# Antibody variants against an acyl carrier protein

The target is an acyl carrier protein from the Bacteroidota/Chlorobiota group: MSTIINRDSLLELLSTRLQLLEIEKGDVDTEQSLFEQGILDSLSFLEFAVEIEGKYDIELDFSELEPTEFNSIEKLSKIIENAN

The starting antibody Fv, numbered sequentially along each chain: VH: DVQLQESGPSLVKPSQTLSLTCSVTGDSLTNGQWSWIRKFPGNRLEYMGFVYTSRIRFYNPSLKSRISITRDTSKNQYYLDLNSVTTEDTATYYCANLVNGYWGQGTLVTVSA VL: DIVLTQSPATLSVTPGNSVSLSCRASQSVFNVLHWYQQKSHESPRLLIKYASTLESGIPSRFSGSGSGTDFTLSINSVETEDFGMYFCQQGDFFPHTFGGGTKLEIK

Co-folded model of the target and the binder:
């Protein structure tokens, strides 16, 4: 339930970048890697992670995660849900 | 001008912890991605990990729980700790900011009994 | 991990001639591919960022091209100071990875 709400919030945080890439929110695959979709690279992901921390008031530490555990909207939503 | 300088021991015994310091001048650690990279004999480069902002960090899975990268913004320094070293950890260690292309001079660390 | 394969491993050239160095990625890195030069006893020096953007202070005889999986560094009219190692590096996905390098040496 909160995962669905957080998905829309995460897509909203990406809206400026999606606009620059000329990608519609509805065309984002929320289960596929944001990196493989060309939406994020390693630097822009770090910037996005900072925005997530601010919006949800949480701490993110990826040192214990494999990259495939945090690379999609769906996976990030679950990480945020579990941190709240 | 931004300068990065590695410091620490040049010789470490197997099973000990390798500890290095990177001193940064000309830029603040609160800006950007601060990394450790090592170059093995034979010119193979390995990205070890980074610290970014106060809380975000990433370690290469190949180094798992052996690695820790920390920082002290008041000294404008960041650090590498690599636990349980073996002779295979012998390399030239660089601190770097790859986004801006800043590299230290590199420091050779030899792991030998 | 994304594997970067550089070819050739060694390239012998007479100063004044032009060369091209290849970097091939195991999956698309889009344009997030960078080129470094490393001379003996020096640290790496960034030449080209994001496939084709020349770094400030780098001579215009260096240029980069490519996207996706195939990338090229070109040196027009090689000078004696250009000899050394050249590495490509991807910053698209974690961990960042480097190619095995191309050694540019005098013929």
């Amino acid at each position: 339930m909160s995962t669905i709400i957080n998905r829309d919030s995460l897509l909203e945080l990406l809206s400026t970048r999606l606009q620059l890439l000329e990608i519609e929110k509805g065309d984002v695959d929320t289960e596929q890697s944001l990196f493989e979709q060309g939406i994020l690279d390693s630097l822009s992901f770090l910037e996005f992670a900072v925005e997530i921390e601010g919006k949800y008031d949480i701490e993110l530490d990826f040192s214990e995660l494999e990259p495939t555990e945090f690379n999609s909207i769906e996976k990030l939503s679950k990480i945020i849900e579990n941190a709240n | 001008d931004v300068q990065l300088q590695e410091s620490g021991p040049s010789l470490v015994k197997p099973s000990q912890t390798l500890s290095l310091t990177c001193s940064v001048t000309g830029d603040s650690l609160t800006n950007g991605q601060w990394s450790w990279i090592r170059k093995f004999p034979g010119n193979r480069l390995e990205y070890m990990g980074f610290v970014y902002t106060s809380r975000i960090r990433f370690y290469n899975p190949s180094l798992k729980s052996r690695i820790s990268i920390t920082r002290d913004t008041s000294k404008n320094q960041y650090y590498l700790d690599l636990n349980s070293v073996t002779t295979e950890d012998t390399a030239t260690y660089y601190c770097a900011n790859l986004v801006n292309g800043y590299w230290g001079q590199g420091t050779l660390v030899t792991v030998s009994a | 991990d994304i594997v970067l394969t550089q070819s050739p491993a060694t390239l012998s050239v007479t100063p004044g001639n032009s060369v091209s160095l290849s970097c091939r990625a195991s999956q698309s890195v889009f344009n997030v591919l960078h080129w470094y030069q490393q001379k003996s006893h020096e640290s790496p020096r960034l030449l080209i960022k994001y496939a084709s953007t020349l770094e400030s202070g780098i001579p215009s005889r260096f240029s980069g091209s490519g996207s996706g999986t195939d990338f090229t560094l070109s040196i027009n009219s090689v000078e004696t100071e250009d000899f050394g190692m050249y590495f490509c590096q991807q910053g698209d996905f974690f961990p960042h990875t480097f190619g095995g390098g191309t050694k540019l040496e005098i013929k």

All structures and binding changes here come from computation, not experiment.

## Contacts from CDR-L1, CDR-H2 and CDR-L3

What does VL F30->H do to the starting design?

Prediction: The modelled interaction gets weaker. F30 in CDR-L1 rests against target G38, whose lack of a side chain leaves room for a ring. The histidine variant has no reliable pose, so the cause is uncertain.

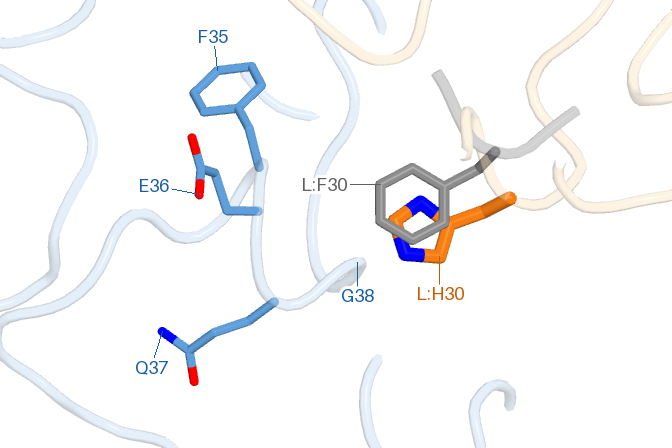
VL F30->H beside target F35 through G38, with the old side chain gray, the new one orange and the target blue. In every panel, a dashed line is a polar contact in that particular model; the text goes by what most predictions agree on, which may be fewer bonds.

How does VH Y59->S compare with the starting design?

Prediction: Binding is expected to stay about the same. This CDR-H2 tyrosine packs on target S63, while serine makes no lasting contact. Nearby VH R55 and R57 gain contacts along target D61 to S63, perhaps offsetting losses here and elsewhere.

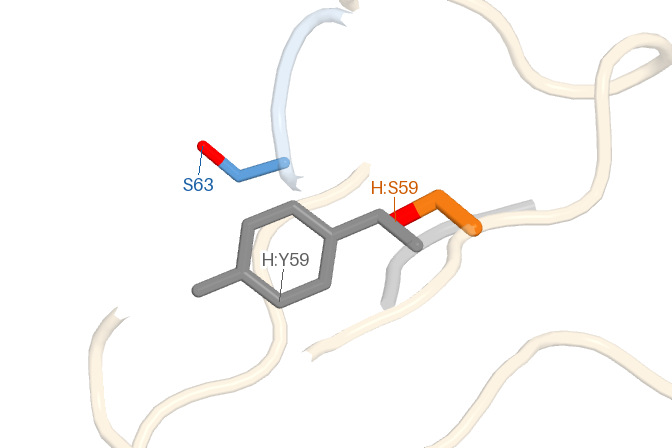
VH Y59->S near target S63.

What follows from VL F93->Q?

Prediction: The swap is expected to help, and this becomes the best design so far. F93 in CDR-L3 touches target F35, P67 and N71; glutamine keeps only F35. However, VL F94 gains target L46, and VH S54 and R57 form hydrogen bonds with target E53 and F62. The flexible, polar side chain may let the antibody settle more favorably.

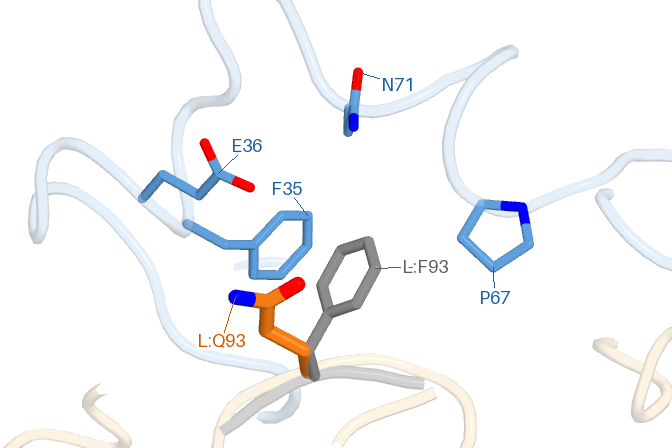
VL F93->Q with target F35, E36, P67 and N71.

With VL Q93 carried forward, how does VH Y59->W fare?

Prediction: It is predicted to bind much more weakly. Tyrosine lies against target S63, but the tryptophan variant cannot be placed with confidence. Since serine is tolerated, excess bulk is a plausible cause.

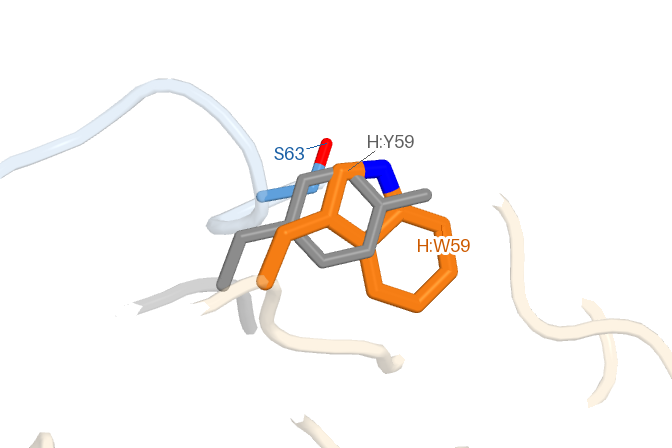
VH Y59->W near target S63.

## CDR-L3 around target S42

What is the effect of VL H96->P?

Prediction: The predicted effect is strongly negative. Histidine packs against target S42 and hydrogen-bonds to it, whereas proline holds no steady contact. The bond from VH S54 to target E53 also disappears. Proline cannot donate a hydrogen bond, and its rigid backbone may distort the loop.

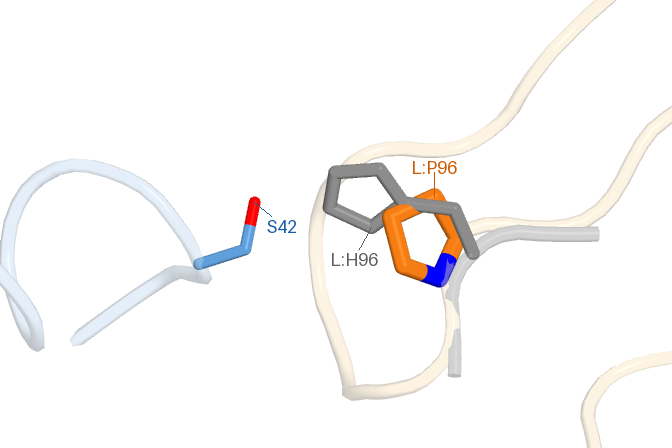
VL H96->P beside target S42.

What happens with VL F94->I?

Prediction: The modelled interaction gets far weaker. F94 sits among target F35, S42, F45, L46 and F70, a mostly hydrophobic patch. Isoleucine only grazes target G38, and VH contacts with target E53 and D61 are lost. The broad ring probably anchors the arrangement.

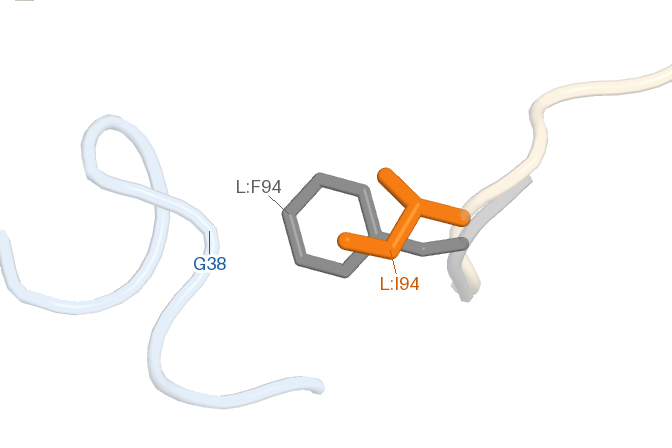
VL F94->I near target G38, with the old binder superposed on the new pose.

And VL F94->L?

Prediction: This swap is expected to hurt. The antibody adopts a different pose, with leucine against target G38 instead of the aromatic patch. Both aliphatic replacements leave that patch, suggesting that hydrophobicity alone cannot stand in for the ring.

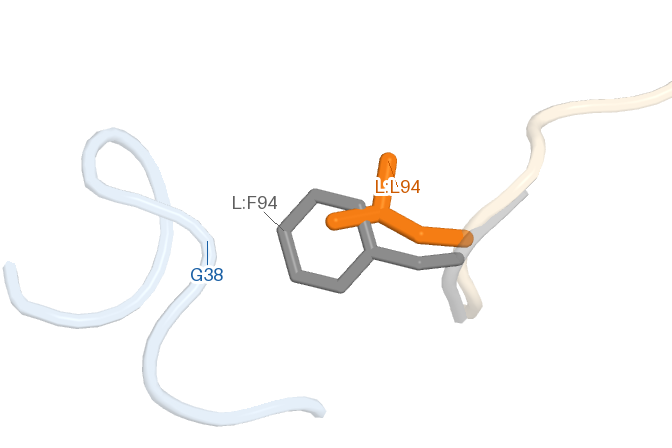
VL F94->L near target G38, with the old binder superposed on the new pose.

How does VL D92->N change binding?

Prediction: The variant is predicted to bind much more tightly and becomes the best design so far. Both residues make the same backbone-to-backbone hydrogen bond with target S42, so the contacts do not explain the gain. A likely reason is that asparagine keeps the shape while removing a negative charge near target D41.

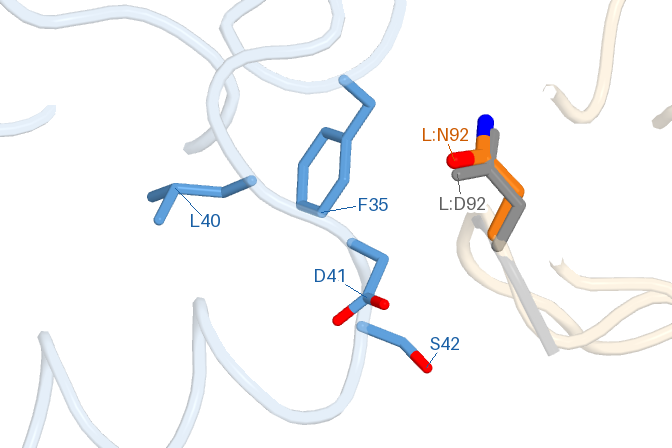
VL D92->N with target F35, L40, D41 and S42.

## Target helices and their neighboring loops

With VL N92 also in place, what does VH F50->Y do?

Prediction: The predicted effect is strongly negative. F50 in CDR-H2 packs on target L46, and the tyrosine variant yields no trustworthy pose. Its added hydroxyl may be hard to accommodate at a nonpolar contact.

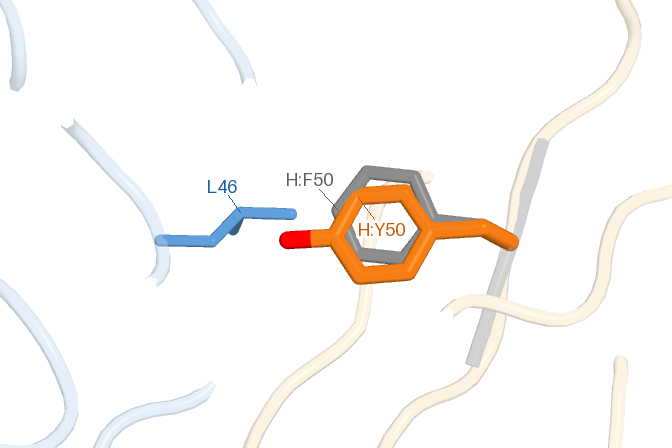
VH F50->Y near target L46, with the variant superposed on the earlier pose.

What about VL F30->Y?

Prediction: The modelled interaction gets weaker. F30 now packs on target E36 and G38. Tyrosine keeps the G38 packing and hydrogen-bonds to both backbones, while VH R55 gains a salt bridge to target E59. These gains do not explain the loss, though new polar bonds must repay the cost of displacing water.

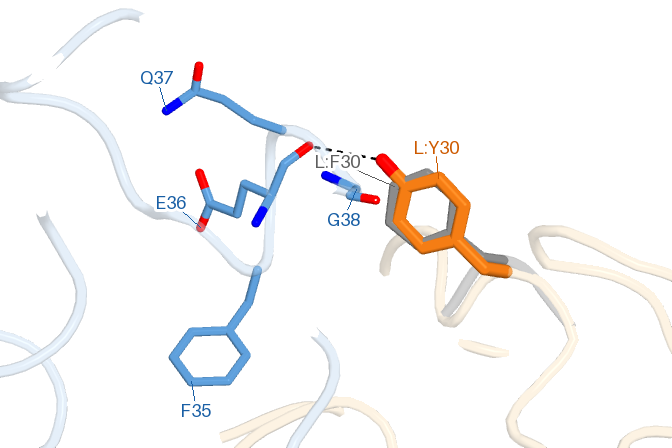
VL F30->Y beside target F35 through G38.

How does VH R57->N fare?

Prediction: It is expected to hurt greatly. This CDR-H2 arginine packs on target D61, forms a salt bridge with it, and makes backbone hydrogen bonds with target F62 and S63. Short, neutral asparagine retains only the S63 bond, suggesting that charge and reach matter here.

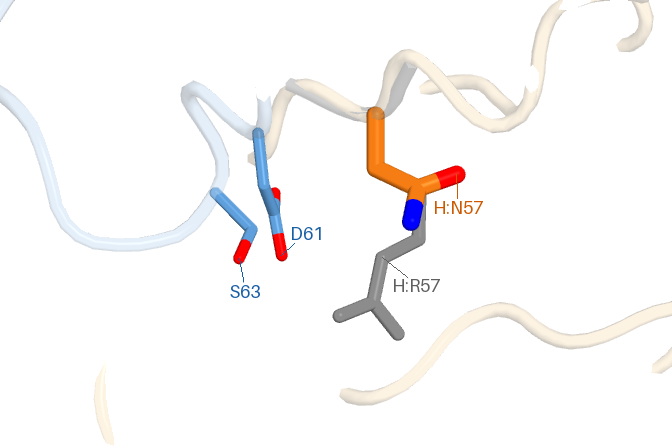
VH R57->N with target D61 and S63.

What comes of VL Y50->I?

Prediction: The variant is predicted to bind more weakly. Y50 in CDR-L2 only brushes target D41 and L43, and isoleucine makes no stable contact. VH V99 in CDR-H3 also loses target L43, so the tyrosine may support its neighbor's packing.

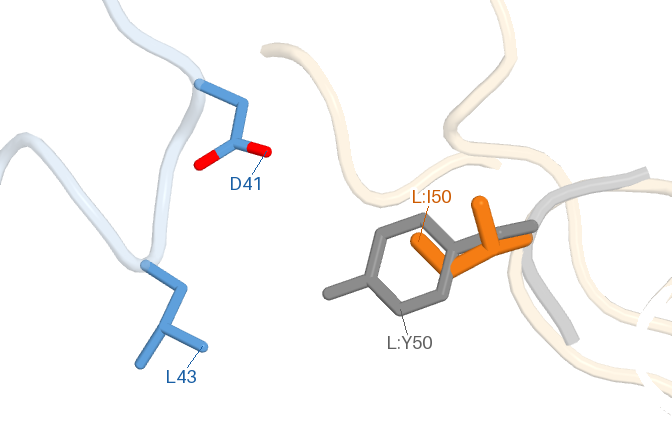
VL Y50->I near target D41 and L43.

How does VH R57->W compare with the best design so far?

Prediction: The modelled interaction gets much weaker. Like asparagine, tryptophan keeps the backbone bond to target S63 but loses D61 and F62. A new salt bridge from VH R55 to target E59 does not make up the difference. Bulk apparently cannot replace the charge at position 57.

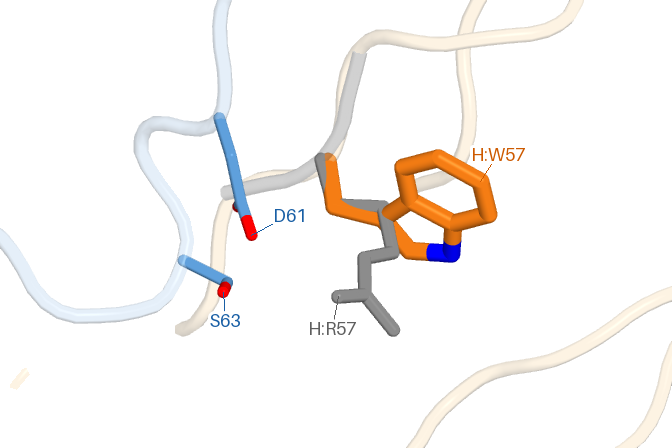
VH R57->W with target D61 and S63.

## CDR-H2 and the VL loops

What is the combined effect of VH Y52->F + VL F30->Y + VL Q93->Y?

Prediction: The effect is strongly negative in the model. Beforehand, VH Y52 packs on target L46 and V50, VL F30 on target E36 and G38, and VL Q93 on target F35. Afterwards, no dependable pose emerges. VL F30->Y is unfavorable alone, but the share of each swap here is unknown.

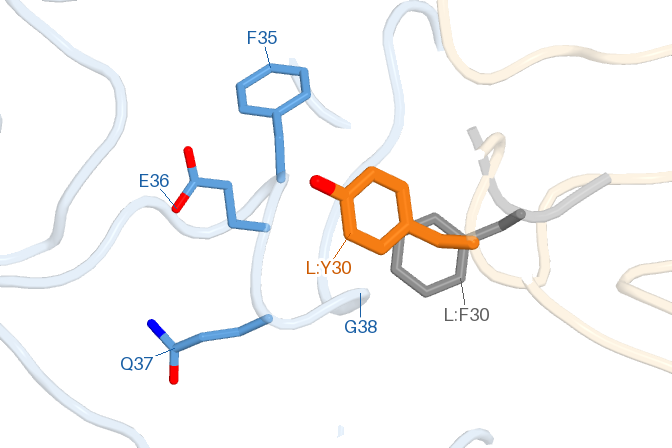
VL F30->Y beside target F35 through G38.

What do VH R55->H + VH R57->V + VH F58->Y do together?

Prediction: They are expected to hurt. Histidine packs on target E59, where R55 only skims target L60. Valine touches target S63 but lacks arginine's salt bridge and backbone bonds. Tyrosine keeps target F70 and loses P67. Losing R57 is a plausible cause given its single swaps, though this variant cannot isolate it.

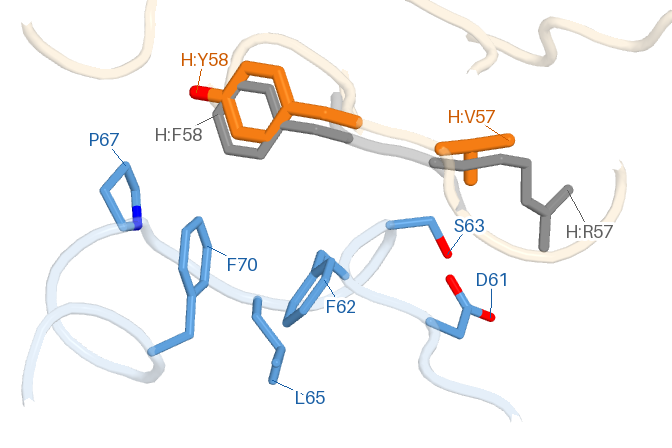
VH R57->V + VH F58->Y with target D61, F62, S63, L65, P67 and F70.

How does VH Q33->E + VH R55->S + VL G91->S fare?

Prediction: The predicted effect is positive, making this the best design so far. VH S55 hydrogen-bonds to target E53 and packs on E59, replacing arginine's faint touch on L60. Neighboring VH I56 gains target V50 and L60, including a backbone bond to L60, while VH R57 loses its packing on target D61.

In CDR-H1, E33 has less contact with target L46 than glutamine has. VL S91 preserves glycine's backbone bonds to target S42. Closer seating of CDR-H2 may explain the gain, but no single swap can be credited.

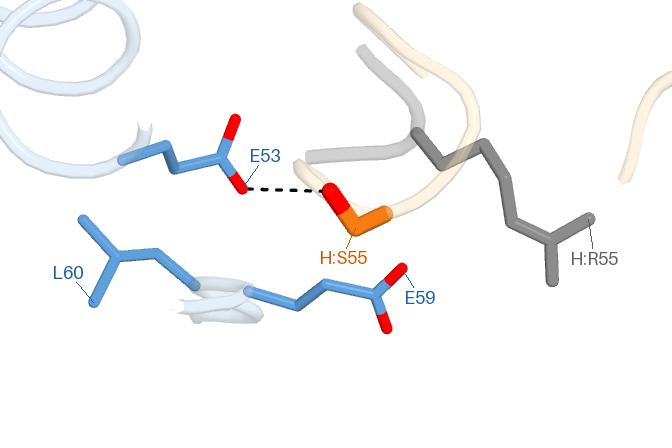
VH R55->S with target E53, E59 and L60.

With those three swaps carried forward, what does VL F30->H do?

Prediction: The modelled interaction is essentially unchanged, so F30 stays. Histidine keeps the packing on target G38 and trades packing on E36 for hydrogen bonds to the target F35 and E36 backbones. The same swap hurts in the starting design, so its effect appears to depend on the surrounding residues.

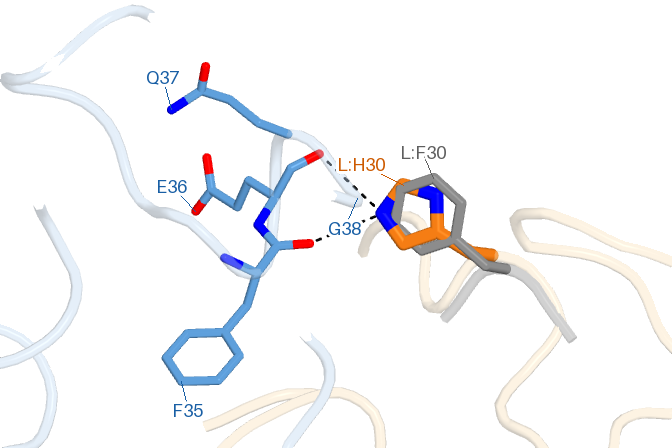
VL F30->H beside target F35 through G38.

## What this target wants from a binder

The best design overall carries VH Q33->E + VH R55->S + VL G91->S + VL D92->N + VL F93->Q. It has a confidently modelled interface and is predicted to bind much more tightly than the starting design.

Its sequence is: VH: DVQLQESGPSLVKPSQTLSLTCSVTGDSLTNGEWSWIRKFPGNRLEYMGFVYTSSIRFYNPSLKSRISITRDTSKNQYYLDLNSVTTEDTATYYCANLVNGYWGQGTLVTVSA VL: DIVLTQSPATLSVTPGNSVSLSCRASQSVFNVLHWYQQKSHESPRLLIKYASTLESGIPSRFSGSGSGTDFTLSINSVETEDFGMYFCQQSNQFPHTFGGGTKLEIK

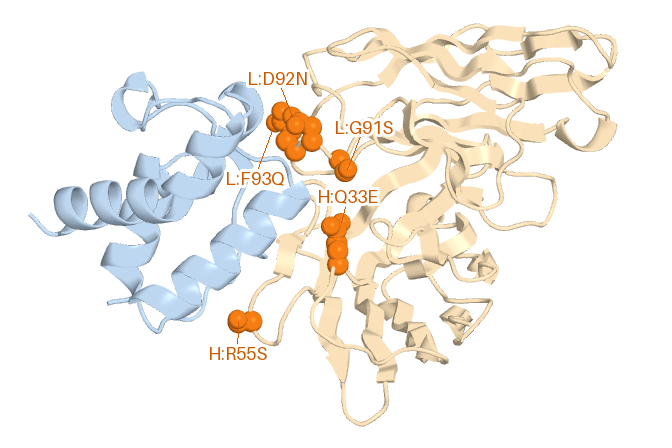
The whole final complex, with the target pale blue, the binder pale orange and side chains that differ from the start as orange spheres.

The predictions favor an aromatic core, with VL F94 against target F35, F45, L46 and F70, and VH F50 against target L46. Beside it, the backbones of VL 91 and 92 bond to target S42, with neutral asparagine preferred over aspartate at VL 92 and glutamine over phenylalanine at VL 93.

Along target L60 to S63, they favor backbone pairing by VH I56 and R57, with arginine's positive charge meeting target D61. Serine at VH 55 suits target E53, although it is tested only in combination. At VL 30, neither replacement improves on phenylalanine.

The swaps predicted to be worth avoiding are aliphatic residues at VL 94, proline at VL 96, isoleucine at VL 50, tyrosine at VH 50, tryptophan at VH 59 and neutral replacements for VH R57.